Biochemist: A binder for this site has to cover greasy side chains while accommodating the charged and polar groups around them. The target is an XRE family transcriptional regulator from Kocuria, and the binder is a helical protein of 76 residues.

Target sequence: MTKGSNSSAAPPPNTFARAVNAELRAYAARRKWSQRRLAEESDIPQSSLSKMVWQESRPLTVHYLKVICEALQVDPVSIVSAAERTVRSADRATTQQDYRLAAKEHGQPDVSEEDYL

Starting binder: SEDDDEEEEIDWELFSKIVDKGDPSKDEIRLILAGFVLAGNLDPKYYSAFLEKFAKDPKAFKAFFEAMKAKKKAAA

Computed backbone of the complex, before any changes:
Amino acid sequence: MTKGSNSSAAPPPNTFARAVNAELRAYAARRKWSQRRLAEESDIPQSSLSKMVWQESRPLTVHYLKVICEALQVDPVSIVSAAERTVRSADRATTQQDYRLAAKEHGQPDVSEEDYL
Amino acid sequence: SEDDDEEEEIDWELFSKIVDKGDPSKDEIRLILAGFVLAGNLDPKYYSAFLEKFAKDPKAFKAFFEAMKAKKKAAA
């Protein structure tokens, strides 16, 4: 039964995506909101919200990030910034050598269209 | 399409509005880059470097954005 499984091309959630979702869950928990309450306040179907933020089987988009943040009365820039800090701190603590090697290999952030094709 | 609740991983309409205004703030660039990272189109380890580069060079940011749009269109 594979009709709901168009996910053969979907990558697993990256560390940044997981950090964003964790921040959203933390804000909902601080307010003692259930997934149901957050779905009601954001006008997102609960199944979609759960797939994006809890199960992480569907990637969160910036559109839904903004909608969820509006319901929680939090600035989406704050969420993204906290997620970036979490990822950077984890990388420094765990893979400081890898971080410096990656900076050497990709020393400039020039993006070639061939690298993305 | 069968899945109508969310078909675009990138909100191109929202992002194009921001980019086409011509002088996106650093926070707007943060959100757009986050969108690409969340969609799997940009490796998270490049996020900070790209943010700093594009905050200082809006023309480079627009060129990057247009290249990402063109790449998605060509991959279809």

How do they meet?

Structural biologist: All the structures and binding changes here are computed, with nothing measured at the bench. The binder's second helix lays Leu31, Ala34, Val37 and Leu38 across a patch that includes target Phe16, Val20, Pro76, Val77 and Val80. Its first helix sets Phe15 against target Val62, and its third reaches target Glu84 and Arg88. Each design mutates the parent sequence, meaning the best binder so far, and only an improvement replaces it.

Biochemist: Would the binder bind better or worse after Y46E and F50K?

Structural biologist: Neither, it is predicted to be similar. In the third helix, Tyr46 touches and hydrogen-bonds to target His106, whereas Glu46 has no stable partner. Position 50 has none before or after. The pose shifts, and the histidine contact seems dispensable.

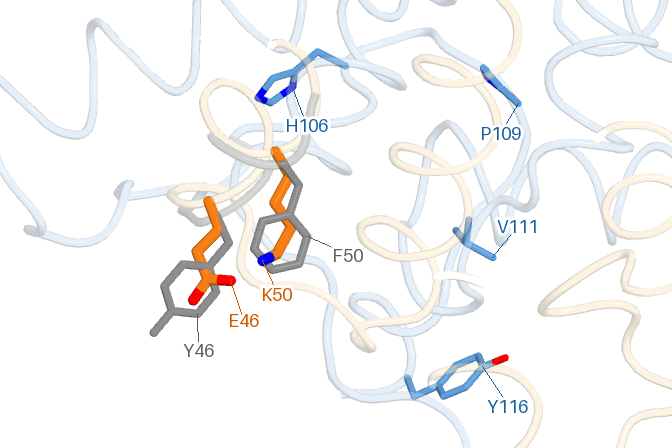
Y46E and F50K, with old side chains gray, new ones orange, and target His106, Pro109, Val111 and Tyr116 blue. The close-ups each come from a single predicted structure, whose polar contacts are dashed; the text follows the consensus of the predictions, so the two can differ.

Biochemist: How do S16A and Y46E alter the interaction?

Structural biologist: The predicted interaction is enhanced, and both mutations enter the parent sequence. Position 46 again releases target His106, but the binder repositions so that its Asp11 hydrogen-bonds to the backbone of target Val62 and His63, and its Lys45 pairs with target Asp91. First-helix position 16 makes no lasting contact as serine or alanine, so any contribution is probably indirect.

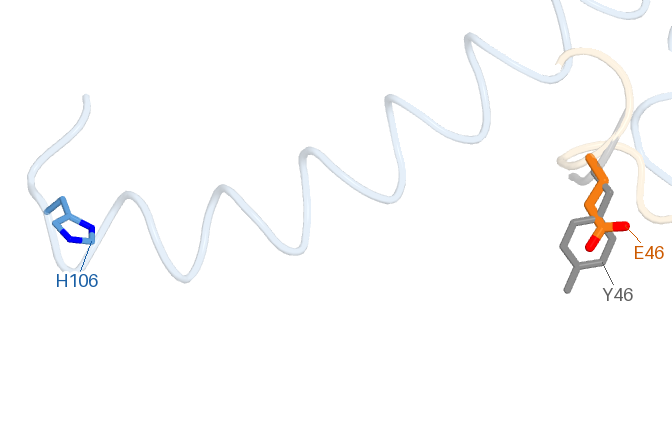
Y46E beside target His106.

Biochemist: What do you predict for complex formation with D11N and A34Q?

Structural biologist: It is predicted to be strongly disfavoured. Binder Asp11 holds the target backbone in the parent sequence, and Ala34 sits against target Phe16 and Val80, but the variant cannot be placed reliably. A polar glutamine may suit that greasy spot poorly, though either mutation could be responsible.

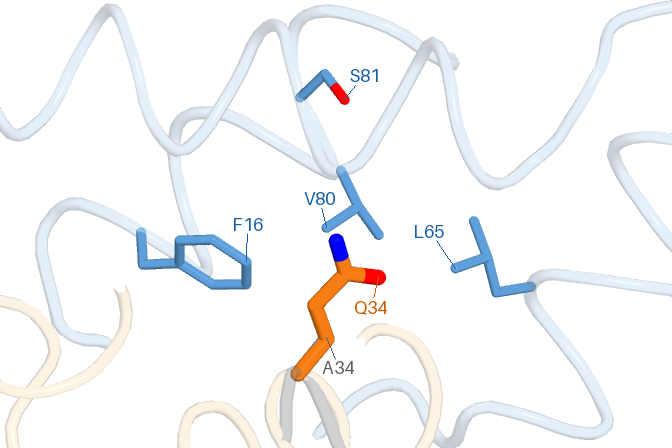
A34Q laid onto the parent's pose, with target Phe16, Leu65, Val80 and Ser81.

Biochemist: Do S1W and P44Q weaken binding?

Structural biologist: Yes, they are predicted to. The binder's first residue engages nothing consistently either way. Its third-helix Pro44 touches target Asn14, Phe16 and Val87, while glutamine keeps only the valine, and binder Asp11 loses its hydrogen bonds to the backbone. Proline's compact ring may fit the aromatic surface better.

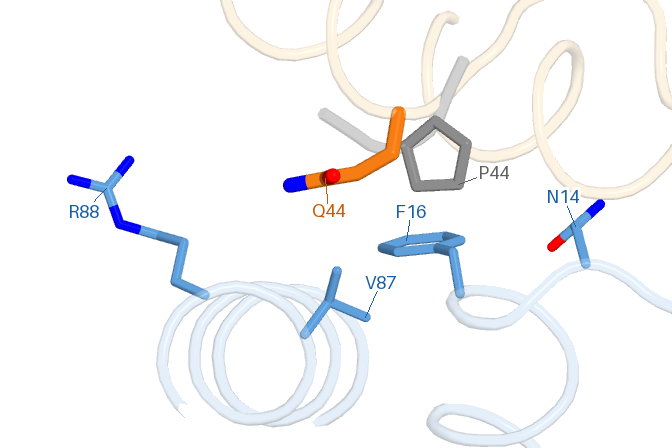
P44Q with target Asn14, Phe16, Val87 and Arg88.

Biochemist: Is the design with R30N and V37I worse at binding than the parent sequence?

Structural biologist: Yes, far worse in the prediction. Both second-helix positions keep their neighbours: residue 30 grazes target Val77, Val80 and Ser81, and residue 37 retains target Phe16 and its backbone hydrogen bond to target Asn14. Binder Asp11 and Pro44 lose some packing, but the contacts hardly explain so large a drop.

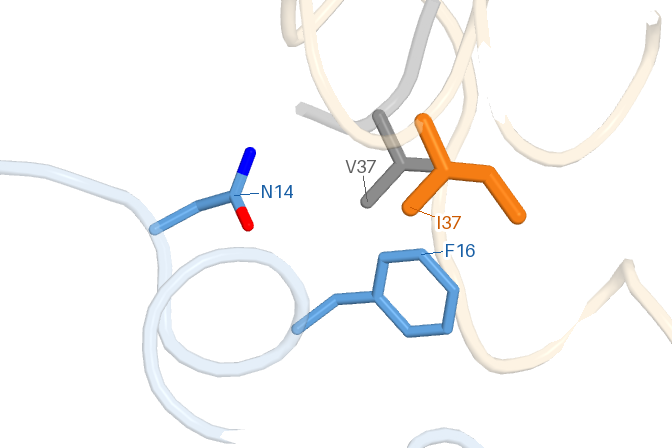
V37I beside target Asn14 and Phe16.

Biochemist: Would binding be better or worse after A34L and G35Y?

Structural biologist: Much worse, by the prediction, and no dependable arrangement emerges. Binder Ala34 nestles against target Phe16 and Val80, while Gly35 just brushes target Val62. Enlarging both together may crowd the second helix off the surface.

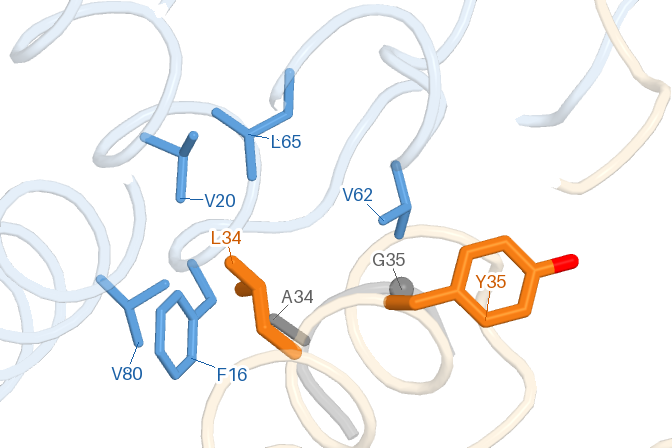
A34L and G35Y among target Phe16, Val20, Val62, Leu65 and Val80.

Biochemist: What do E8I and F15L do to the interaction?

Structural biologist: The modelled interaction is diminished. In the first helix, position 8 only skims target Thr61 either way, but Leu15 loses the contact Phe15 makes with target Val62. Binder Asp11 also lets go. Leucine may lack the reach to anchor this helix.

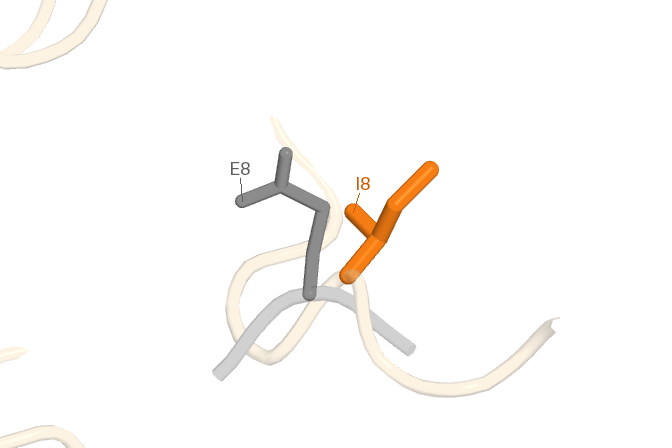
E8I, with no target residue near enough to draw.

Biochemist: How should G35F and L38E affect complex formation?

Structural biologist: It is predicted to be heavily disfavoured, with no trustworthy pose. Binder Leu38 covers target Phe16, Ala17 and Val20, where burying a carboxylate would probably be costly. Replacing binder Gly35 also adds bulk near target Val62, so the blame cannot be divided.

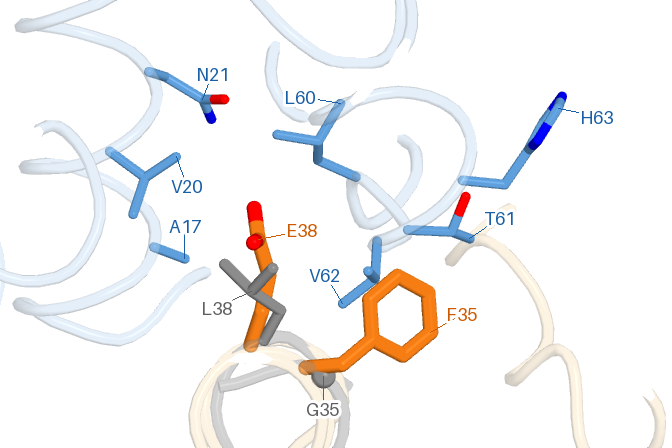
L38E and G35F laid onto the parent's pose, with target Ala17, Val20, Leu60 and Val62.

Biochemist: Is binding weakened by E9G and L31E?

Structural biologist: Yes, predicted binding falls sharply. In the parent sequence, Glu9 touches target Pro59, and Leu31 rests on target Pro76 and Val77. The variant's placement is uncertain. Charge on that nonpolar patch is a plausible cause, and glycine could also loosen the first helix.

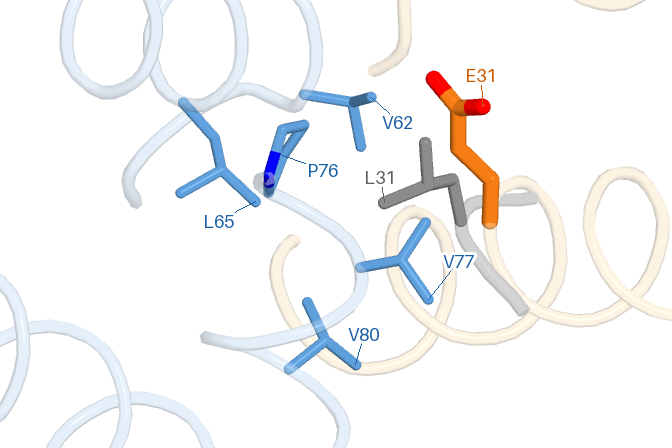
L31E with target Val62, Leu65, Pro76, Val77 and Val80.

Biochemist: Does the design with E9I, A34F and G40H bind worse than the parent sequence?

Structural biologist: Yes, it is computed to be worse. Binder Phe34 extends alanine's contacts to target Ala17, Val20 and Leu65. Binder Ile9 keeps target Pro59, adding Thr61 and a backbone hydrogen bond with Val62, while loop residue 40 loses its faint touch on target Asn14. However, the pose shifts and binder Asp11 loses its hydrogen bonds, so the extra packing may come at the expense of overall fit.

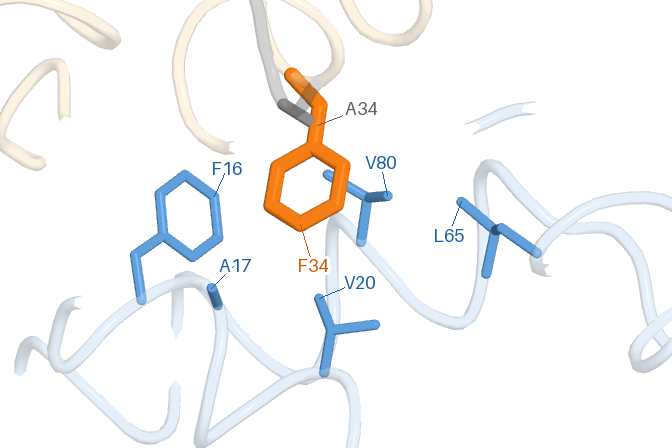
A34F among target Phe16, Ala17, Val20, Leu65 and Val80.

Biochemist: Better or worse after D11L, D27E and Y47R?

Structural biologist: Far worse, the prediction suggests. In the parent sequence, Asp11 bonds to the target backbone, Asp27 leans on target Val77, and Tyr47 lies against target Val80 and Glu84. With three helices altered and no credible pose to inspect, the cause stays open.

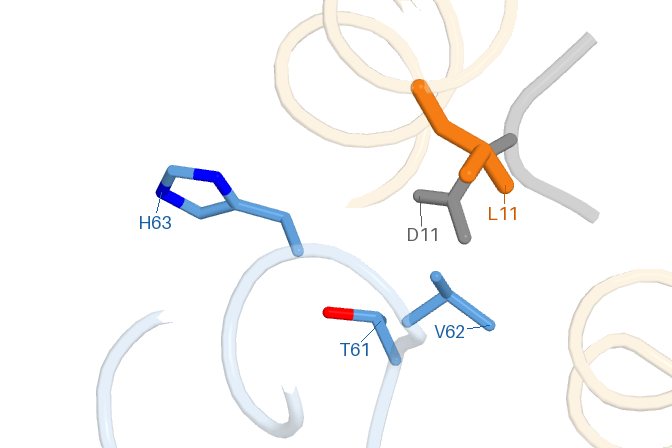
D11L beside target Thr61, Val62 and His63.

Biochemist: How does the interaction change with S1D and P44S?

Structural biologist: It is predicted to be diminished. Binder residue 1 still has no settled partner. Ser44, like glutamine earlier, keeps target Val87 but gives up Asn14 and Phe16, and binder Asp11 and Ser48 lose hydrogen bonds. The repetition points to proline's fit, although both designs also change position 1.

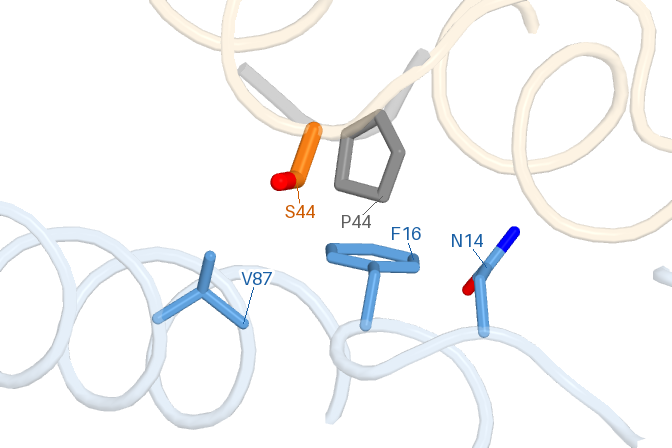
P44S with target Asn14, Phe16 and Val87.

Biochemist: Predict the effect of E9R and Y47H on complex formation.

Structural biologist: It is expected to be about unchanged. Binder Arg9 keeps target Pro59 and adds Ala10. Binder His47 leaves target Val80 but hydrogen-bonds to Glu84, and binder Arg30 engages both. Meanwhile binder Lys45 and Ser48 lose polar contacts, so gains and losses may cancel.

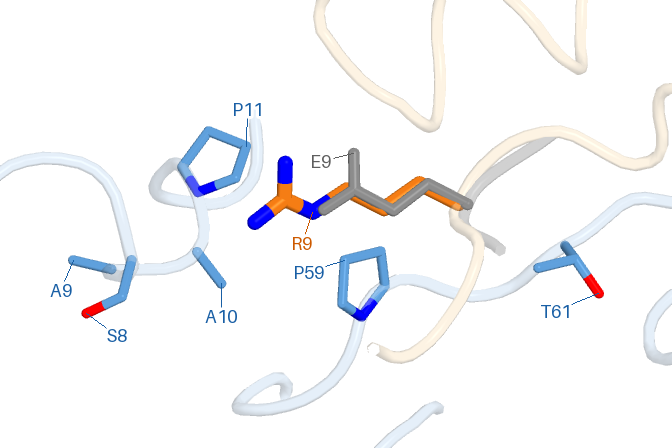
E9R near target Ala10, Pro59 and Thr61.

Biochemist: Do W12E, L31M and S48F weaken binding?

Structural biologist: No, they strengthen predicted binding, and all three join the parent sequence. The binder's flexible Met31 keeps target Pro76 and Val77 and also reaches Val80. In the third helix, Phe48 trades serine's hydrogen bond to target Glu84 for packing against target Glu84, Val87 and Arg88. Binder residue 12 makes no persistent contact either way. Broader nonpolar coverage plausibly helps, though no mutation is tested alone.

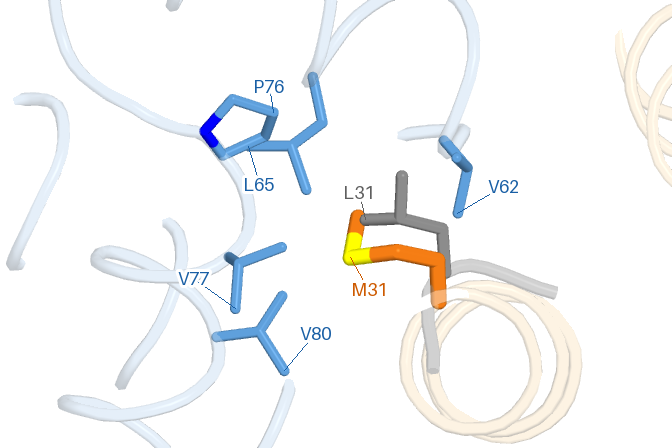
L31M with target Val62, Leu65, Pro76, Val77 and Val80.

Biochemist: Is the design with D27K and E52K a poorer binder than the parent sequence?

Structural biologist: No, it is predicted to be roughly equivalent. Second-helix residue 27 touches target Val77 with either charge, and third-helix residue 52 stays unengaged, though binder Met31 slips off target Pro76. Charge seems to matter little at these positions.

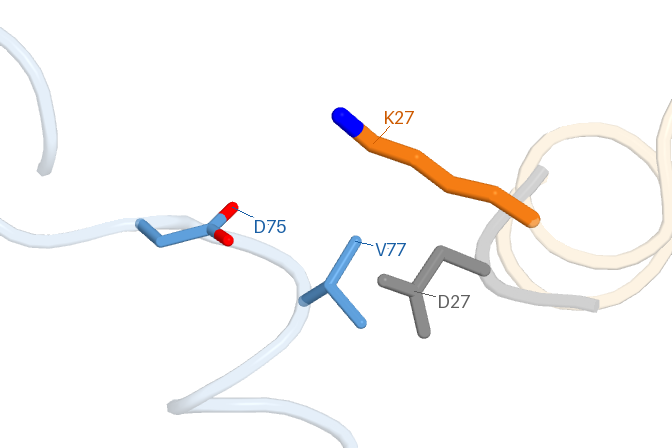
D27K beside target Asp75 and Val77.

Biochemist: Would the binder hold the target more or less tightly after R30Y and F48D?

Structural biologist: Much less tightly, as modelled. Binder Tyr30 lies along target Val77, Val80 and Ser81 but forfeits arginine's salt bridge to target Glu84. Binder Asp48 gives up target Val87 and Arg88 and puts a negative charge beside that same glutamate, which also loses its hydrogen bond from binder Tyr47. Repulsion and lost packing probably combine.

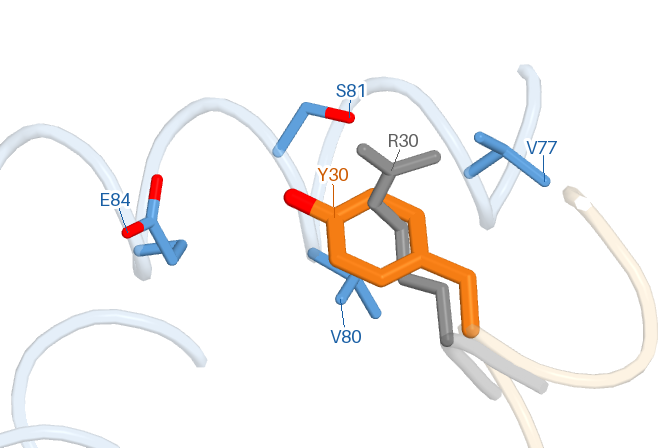
R30Y with target Val77, Val80, Ser81 and Glu84.

Biochemist: How do D11N and R30N alter the interaction?

Structural biologist: The computed interaction is greatly diminished. Binder Asn11 only grazes target Val62 and His63, without aspartate's hydrogen bonds to their backbone. Binder Asn30 loses the salt bridge to target Glu84 and most of the contact with Val80. Both designs containing R30N fare badly, suggesting that arginine's length and charge matter.

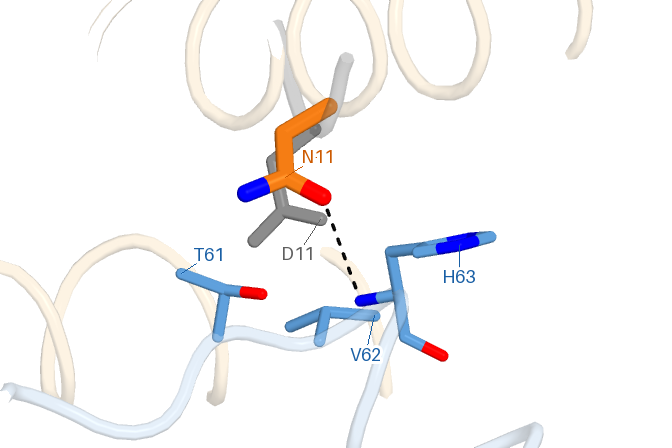
D11N beside target Thr61, Val62 and His63.

Biochemist: What is expected for complex formation with E7R and F15I?

Structural biologist: It is predicted to be strongly disfavoured. In the first helix, Arg7 keeps the contact with target Tyr64 and adds a hydrogen bond. But Ile15 loses target Val62, as leucine does, and binder Ile10 and Asp11 lose contacts too. The aromatic ring again looks like an anchor.

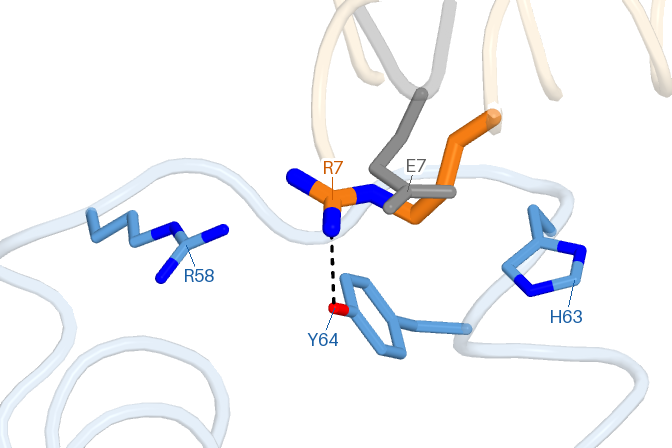
E7R with the parent binder laid onto the new pose, near target Arg58, His63 and Tyr64.

Biochemist: Do D11I and G35H weaken binding?

Structural biologist: No, predicted binding strengthens, and both are kept. Binder Ile11 gives up the hydrogen bonds to the target backbone and rests against target His63, while binder His35 settles on target Val62, which glycine scarcely reaches. Binder Asp4 gains a salt bridge with target Arg58, though some packing elsewhere is lost. Apparently this pair can replace the aspartate's polar contacts, and position 35 can accept a ring in some settings.

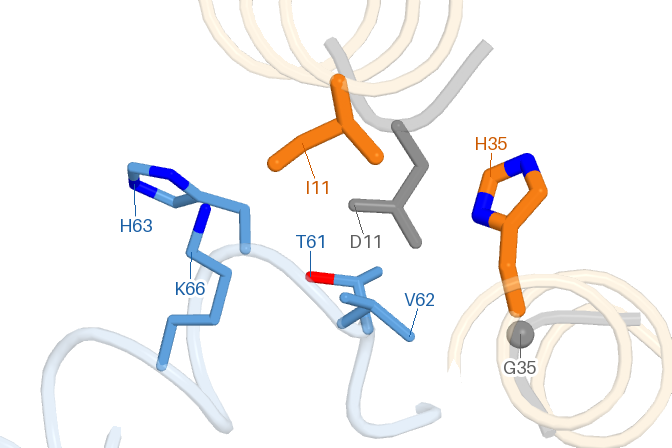
D11I and G35H with target Thr61, Val62, His63 and Lys66.

Biochemist: Which design comes out best overall?

Structural biologist: That one, carrying D11I, W12E, S16A, L31M, G35H, Y46E and S48F. It is predicted to bind far better than the starting binder, with a confidently modelled interface.

Final sequence: SEDDDEEEEIIEELFAKIVDKGDPSKDEIRMILAHFVLAGNLDPKEYFAFLEKFAKDPKAFKAFFEAMKAKKKAAA

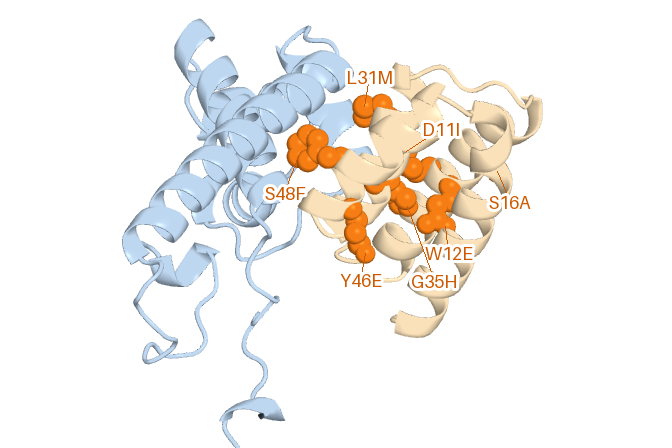
The whole final complex, with the target pale blue, the binder pale orange and side chains that differ from the start as orange spheres.

Biochemist: So what does this target want from a binder?

Structural biologist: The predictions favour a nonpolar centre on the binder's second helix: Met31 over target Pro76, Val77 and Val80, a small Ala34 against target Phe16 and Val80, and Val37 and Leu38 around target Phe16 and Ala17. On one flank, they favour binder Phe15 and His35 on target Val62, with Ile11 against target His63. On the other, they favour binder Pro44 against target Phe16, an aromatic Phe48 across target Glu84, Val87 and Arg88, and partners for that glutamate, namely a positive Arg30 and a hydrogen-bonding ring at binder position 47.

Because the mutations come in groups, each preference is an inference. Still, the predictions argue against acids at binder positions 31, 38 and 48, larger residues at 34, aliphatic replacements for Phe15, polar replacements for Pro44, and asparagine at 11 or 30. Binder positions 11 and 35 seem to depend on their company: isoleucine with histidine is favoured, whereas the designs with Leu11, Phe35 or Tyr35, each alongside other mutations, are strongly disfavoured.